# Designing a minibinder for uracil phosphoribosyltransferase

The target is uracil phosphoribosyltransferase from Eubacteriales.

Target sequence: MGSIYLSDGEWKLMKALWRNGPCTITQLVILLKVETNWSKHTIITMLGRLEKKGALAYEEGGKAKLFYPIVKESEVTIDETKGFLDKVYNGSISLLINTLVGNQSISKEELDELHQILQKAEVDQIDRDSN

Starting binder: SVEEEIATLRERAEHVKDPEDRGQIRRLLDQAEQALAGERTGSPEEREDNRDIREVYLRRARHILNAAQ

Structure prediction before any mutation:
């Protein structure tokens, strides 16, 4: 499956489906009212665009269409992350980290957490290579 | 029976390695059980609607489970 680009609004709708789908349009209006002022018409338009992109499908159930995602949230999320890294940092995670550190955008607590994550990743890599 | 199918799918779901898939299957089966309860207490039309909806949930759960194997 190729990359699917989601606009900011489309991300909100897909997250509702990943958390709660299959959903009717009426259910989506209710779920998304917490975060947005979107009308039913707006949601219908977005569902059509997302269907064309291959992000969701629907089935008839009861007397309404039930919409559900056909792409995994994890896969869309990693594709978005890699795309951002490539576009802005030429694929360099070191440059991303240097930018955050250089602008003091990382707290001490966050830096400690990052350090632990990297140490765990190194341990896991060493174990995999030895076995 | 539908109850037996749901129980079987729940057992199979516990062997799914990907936690995202496992969580989705569990949620879909919960939704199917809620629809099944509505099949027993509503008007004839409401019962038929809940049956149709339950089948959507079960088809989605089976699809994800089969793809995750």
């Amino acid at each position: 499956m190729g990359s699917i680009y989601l606009s900011d609004g489309e991300w909100k709708l897909m997250k509702a489906l990943w958390r709660n789908g299959p959903c009717t349009i009426t259910q989506l209006v209710i779920l998304l009212k917490v975060e947005t002022n979107w009308s039913k018409h707006t949601i219908i338009t977005m569902l059509g665009r997302l269907e064309k992109k291959g992000a969701l499908a629907y089935e008839e159930g009861g007397k309404a269409k039930l919409f559900y995602p056909i792409v995994k949230e994890s896969e869309v999320t990693i594709d978005e992350t890699k795309g951002f890294l490539d576009k802005v940092y030429n694929g360099s995670i070191s440059l991303l980290i240097n930018t955050l550190v250089g602008n003091q955008s990382i707290s001490k607590e966050e830096l400690d957490e990052l350090h632990q994550i990297l140490q765990k990743a190194e341990v896991d890599q060493i174990d995999r290579d030895s076995n | 029976s539908v109850e037996e199918e749901i129980a079987t799918l729940r057992e199979r779901a516990e062997h799914v390695k990907d936690p995202e898939d496992r969580g989705q299957i569990r949620r879909l089966l919960d939704q199917a059980e809620q629809a099944l309860a509505g099949e027993r207490t509503g008007s004839p039309e409401e019962r038929e609607d809940n049956r149709d909806i339950r089948e959507v949930y079960l088809r989605r759960a089976r699809h994800i489970l089969n793809a995750a194997q």

Every structure here, and every verdict on whether a mutation helps, harms or preserves binding, is computed rather than measured.

## 1. D52L

Binder D52, in helix 3, rests against target G61. What happens when hydrophobic leucine replaces it?

Prediction: The design ranks worse, so the starting binder remains the working design. L52 lies against target G62 instead, and binder D49 loses its contact there. Two glycines probably offer too little surface to bury a leucine.

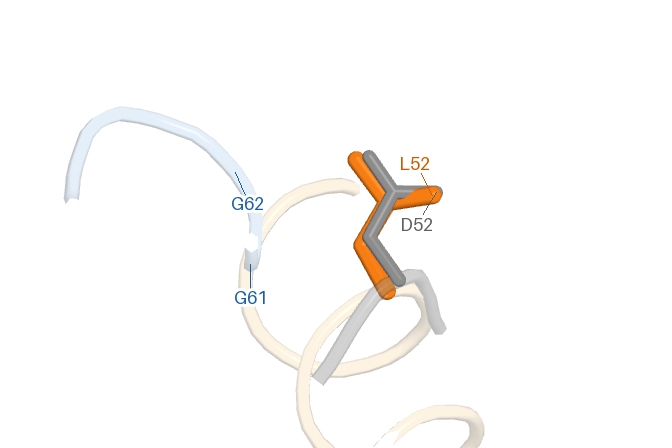
D52L, with the old side chain in gray, the new one in orange and target G61 and G62 in blue. Each close-up shows one of several predicted models, with close polar atoms joined by dashes; the discussion ignores those that don't recur across predictions.

## 2. D21E

Binder D21, in helix 2, forms a salt bridge with target K72. How does glutamate, equally charged but one carbon longer, compare?

Prediction: By the model, this design is far less likely to bind, and it is dropped. No reliable complex emerges, suggesting that the salt bridge depends on reach as well as charge.

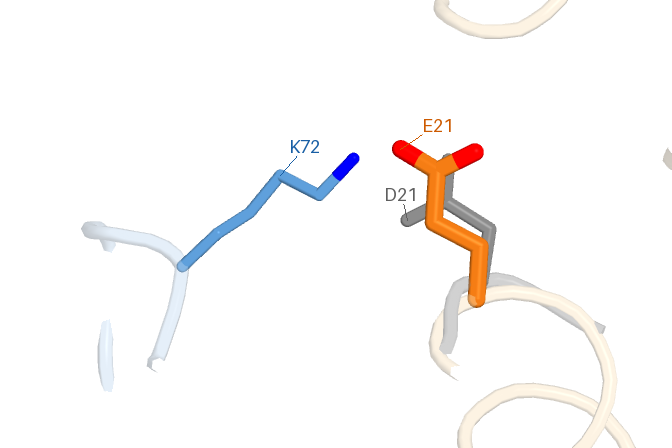
D21E laid onto the working design's pose, beside target K72.

## 3. D18G

From a loop, binder D18 also pairs with target K72. What does glycine, with no side chain, do here?

Prediction: The mutation is predicted to impair binding severely and is discarded. The binder has no dependable placement. Glycine removes the charge and may also loosen the loop.

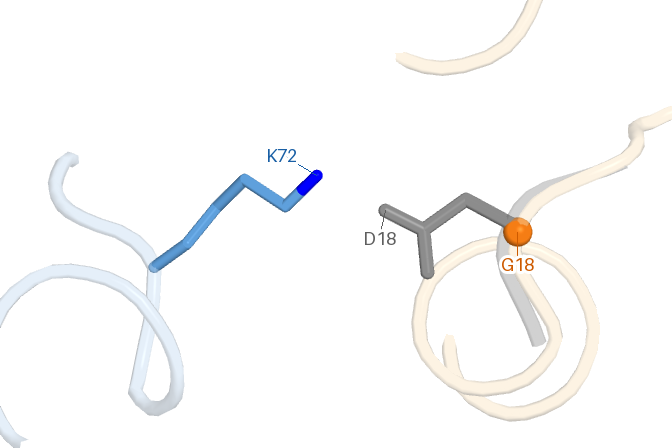
D18G overlaid on the working design's pose, with target K72.

## 4. D49Y

Binder D49, in helix 3, touches target G62. What follows from putting a large aromatic tyrosine there?

Prediction: The ranking is about the same, and D49 stays. Y49 only grazes target T24 and G61. Binder D52 gains contact with target G62, while binder E45 and I53 lose their packing against target K63 and G61, respectively. The ring seems to find no snug site.

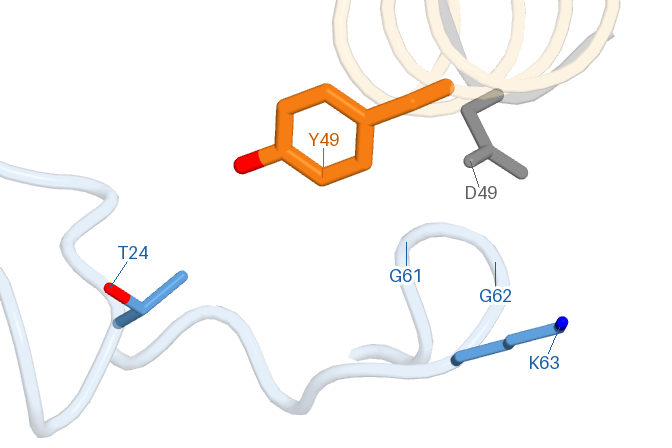
D49Y with target T24, G61, G62 and K63.

## 5. D18Q

Glutamine is polar but neutral. How does it fare in place of binder D18, the loop's partner for target K72?

Prediction: It ranks far worse and is set aside. The model finds no convincing binding arrangement. Since both glycine and glutamine fall short, the negative charge is probably what matters.

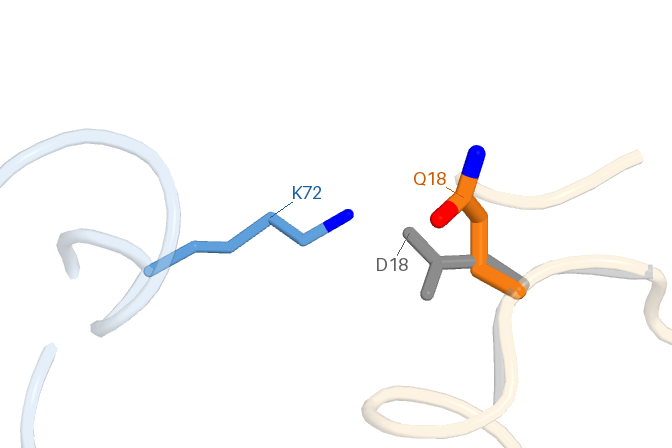
D18Q superimposed on the working design's pose, near target K72.

## 6. V56N

Binder V56, in helix 3, nestles against E59 and L66 on the target's strands. What is the effect of asparagine, similar in size but polar?

Prediction: Binding becomes far less likely, by the model, so valine stays. The binder's position is now uncertain. An amide against target L66 would probably give up water without gaining hydrogen bonds in return.

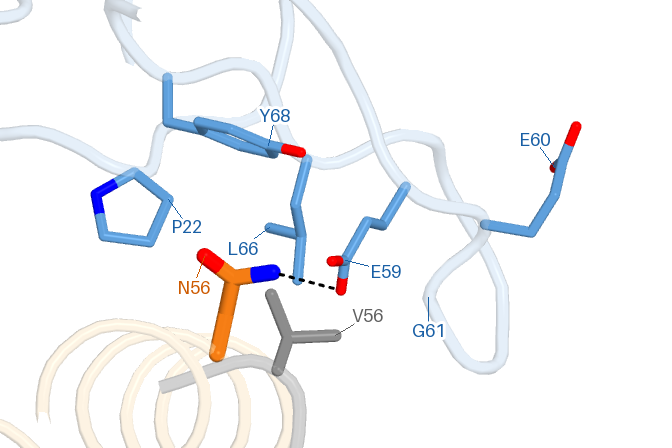
V56N amid target residues including E59, L66 and Y68.

## 7. R27Q

Binder R27, in helix 2, hydrogen-bonds to the backbone of target R19, N20 and G21 and leans on the first two. What changes with the shorter glutamine?

Prediction: This design ranks far worse and is not kept. It yields no trustworthy complex. Arginine's guanidinium can donate hydrogen bonds to several backbone carbonyls at once, a network that glutamine likely cannot span.

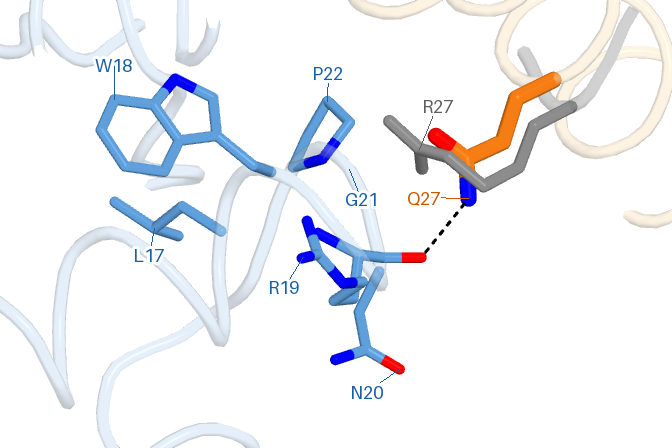
R27Q beside the target stretch from L17 to P22.

## 8. R59K

Binder R59, in helix 3, makes a salt bridge with target E59. Does it matter if lysine supplies the positive charge?

Prediction: Modelled binding is essentially unchanged, and the working design retains arginine. K59 preserves the salt bridge and also packs against target E59, so either basic side chain appears adequate.

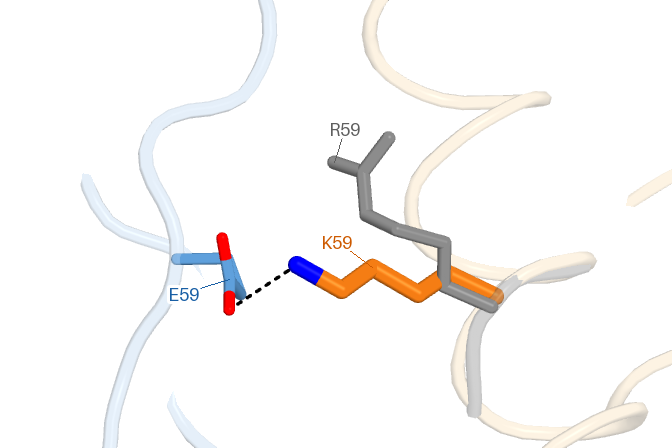
R59K with target E59.

## 9. Q31V

Binder Q31, in helix 2, hydrogen-bonds to the backbone of target N20. How does a small, nonpolar valine do?

Prediction: Valine is predicted to impair binding greatly and is rejected. No well-defined complex is found. Its side chain cannot make the hydrogen bond, and branching near the backbone may also weaken the helix.

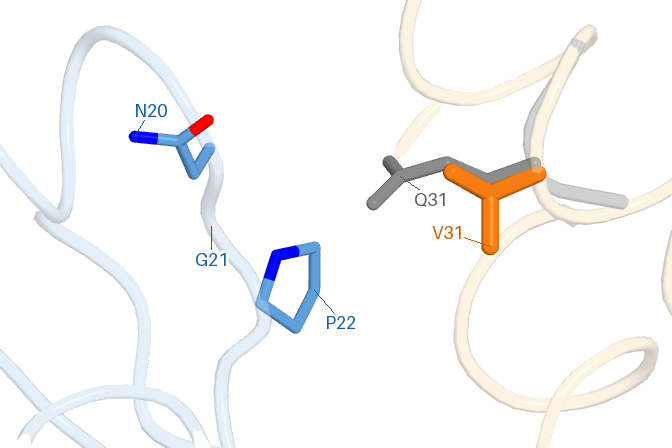
Q31V laid onto the working design's pose, with target N20, G21 and P22.

## 10. R27S

Serine offers a hydroxyl on a very short side chain. What happens when it replaces binder R27, which bonds from helix 2 to the backbone of target R19 through G21?

Prediction: The design ranks far worse, and R27 remains. The model cannot place the binder with confidence. As with glutamine, the likely problem is too little reach and too few hydrogen-bond donors.

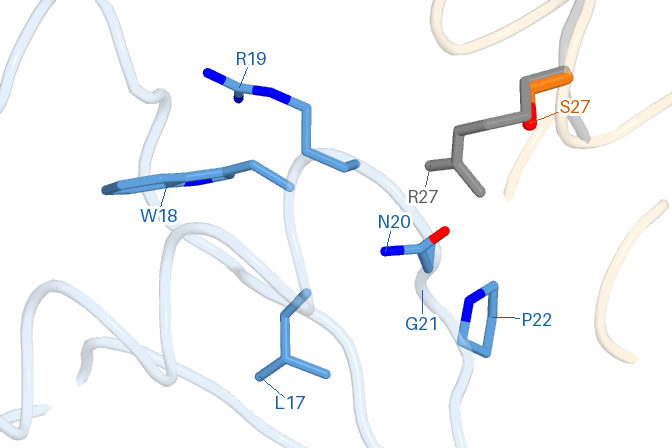
R27S overlaid on the working design's pose, alongside target L17 through P22.

## 11. D52R

Binder D52 sits in helix 3 against target G61. What does reversing its charge with arginine do?

Prediction: The design is about as likely to bind, by the model, and D52 stays. R52 contacts target G62, just as leucine does, so that contact does not explain their different outcomes. Perhaps the position simply prefers a side chain comfortable in water.

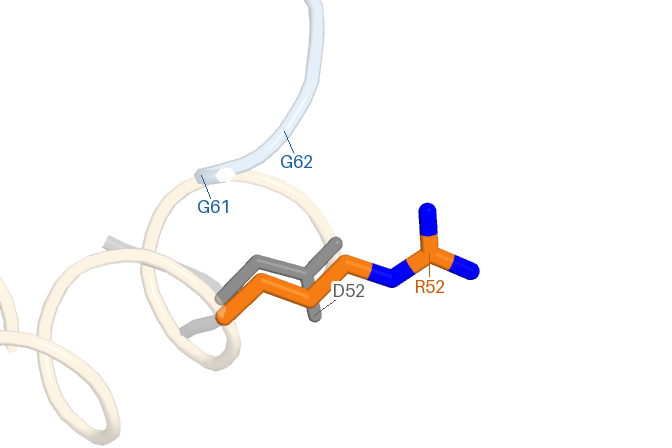
D52R with target G61 and G62.

## 12. Q31K

Binder Q31 reaches from helix 2 to the backbone of target N20. How does lysine, longer and positively charged, compare?

Prediction: It ranks better, and Q31K enters the working design. K31 keeps the hydrogen bond and adds packing against target P22. Binder E20 gains packing against target E73, and binder R27 shifts a backbone hydrogen bond from target N20 to W18. Unlike valine, lysine combines a donor with a long hydrocarbon stem, which plausibly explains the gain.

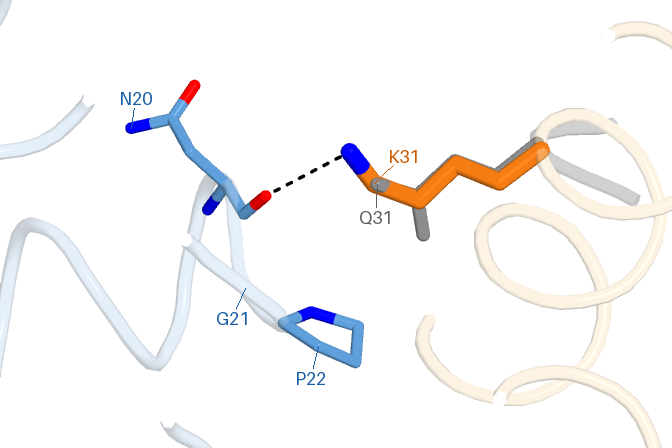
Q31K beside target N20, G21 and P22.

## 13. I53F

Binder I53, in helix 3, contacts target G61, G62 and L66. What does an aromatic phenylalanine do in its place?

Prediction: The mutation is predicted to improve binding and joins Q31K in the working design. F53 keeps target G61 and L66 and trades G62 for T24. Binder D52 takes over from D49 in touching target G62. The flat ring probably covers this surface more fully than isoleucine.

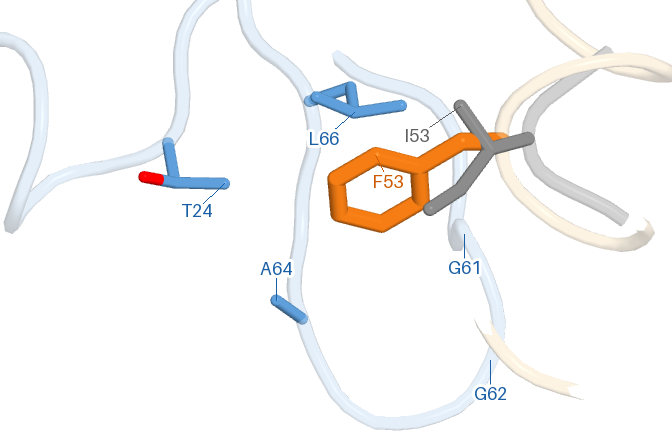
I53F among target T24, G61, G62, A64 and L66.

## 14. R60K

Binder R60, in helix 3, lies against target Y68. What is the effect of exchanging it for lysine?

Prediction: The design ranks far worse than the working design and is dropped. K60 still touches target Y68 and adds a salt bridge with target E59. Binder D52 gains a hydrogen bond to the backbone of target G62, while binder F53 loses target T24. These contacts do not readily explain so large a drop, though arginine's flat guanidinium may suit the tyrosine ring better.

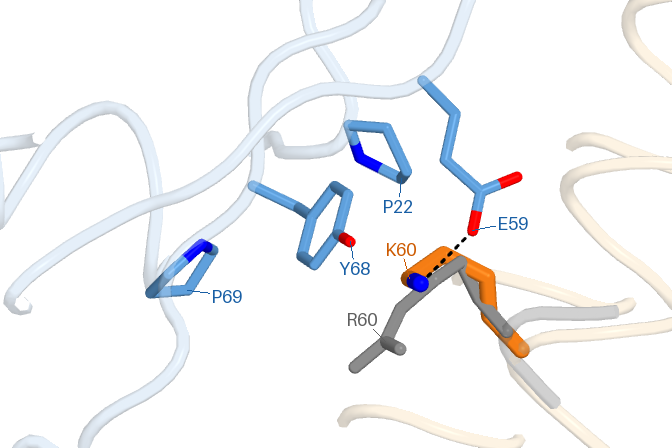
R60K with target P22, E59, Y68 and P69.

## 15. L28I

Binder L28, in helix 2, rests on target P22. Does switching to its isomer, isoleucine, make a difference?

Prediction: The ranking hardly moves, so leucine stays. I28 still meets target P22; binder K31 gains packing against target N20, and binder R27 loses it against target R19. Either hydrophobic shape seems to suit the proline.

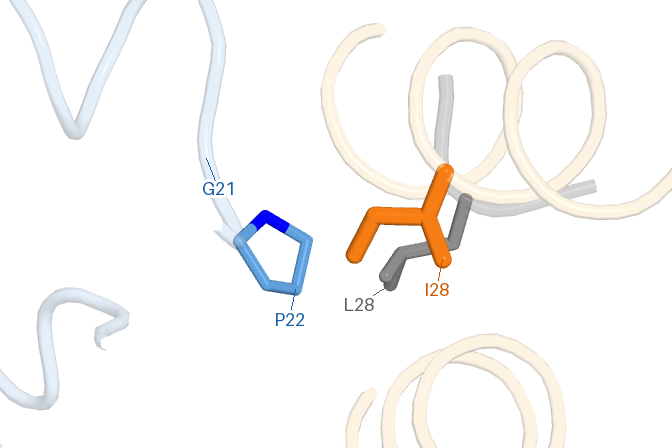
L28I near target G21 and P22.

## 16. E55R

Binder E55, in helix 3, has no lasting contact with the target. What follows when arginine reverses its charge?

Prediction: Computed binding stays about level, and the mutation is not adopted. R55 finds no steady partner either, presumably leaving charge with little influence here.

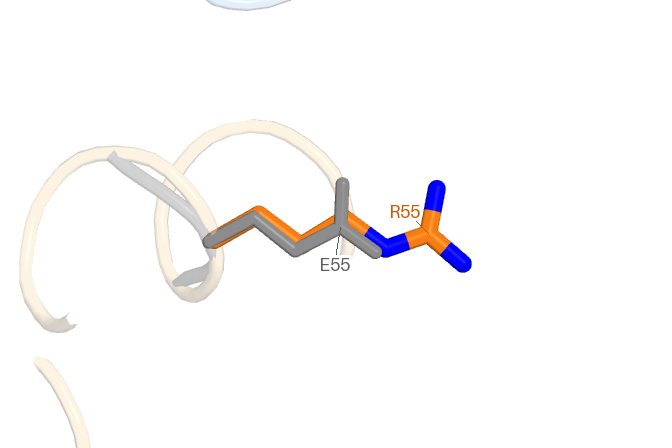
E55R, with no target residue close enough to be drawn.

## 17. E20Y

Binder E20, in helix 2, packs against target K72 and E73, close to the latter's negative charge. It also hydrogen-bonds to target S74 and to the backbone of E73 and S74. How does uncharged tyrosine fare?

Prediction: The design is less likely to bind, by the model, and E20 stays. Y20 retains only the packing against target K72. Losing the hydrogen bonds apparently outweighs any relief from charge repulsion.

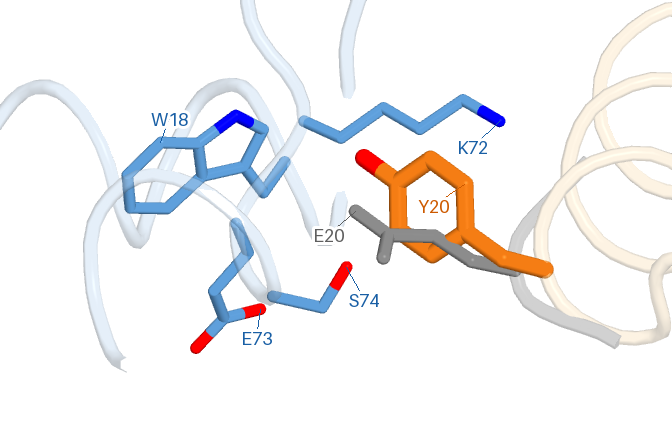
E20Y with target W18, K72, E73 and S74.

## The final design and what the target wants

The best design carries Q31K and I53F and ranks far better than the start, with a confidently predicted interface.

Final binder: SVEEEIATLRERAEHVKDPEDRGQIRRLLDKAEQALAGERTGSPEEREDNRDFREVYLRRARHILNAAQ

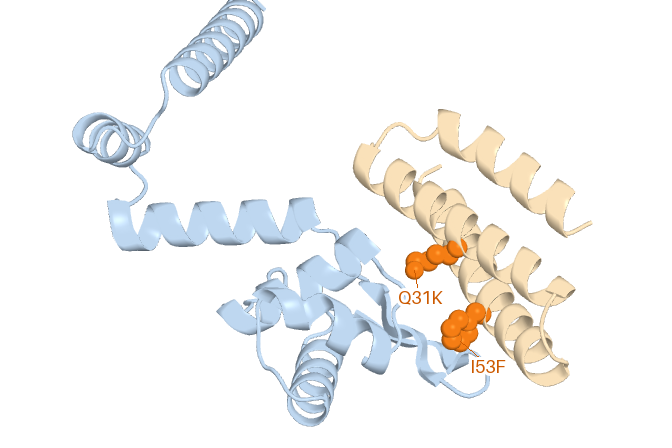
The final complex, with the target in pale blue, the binder in pale orange and the Q31K and I53F side chains as orange spheres.

In binder helix 2 and the preceding loop, the predictions favor aspartates at 18 and 21 for target K72, and glutamate at 20 for hydrogen bonds to target E73 and S74. They favor long donors, R27 and K31, for the target backbone from W18 to G21, with leucine or isoleucine at 28 against target P22.

In binder helix 3, they favor aromatic F53 over target T24, G61 and L66, nonpolar V56 against target L66, and R60 against target Y68. Either arginine or lysine at 59 serves target E59, and binder positions 49 and 55 each tolerate the one mutation tried.

The predictions argue against neutralizing D18, lengthening D21, shortening R27, making V56 polar, putting leucine at 52 or giving up the hydrogen bonds at 20 and 31. Keeping a charge is no guarantee: both D21E and R60K preserve it, yet both are predicted to impair binding severely.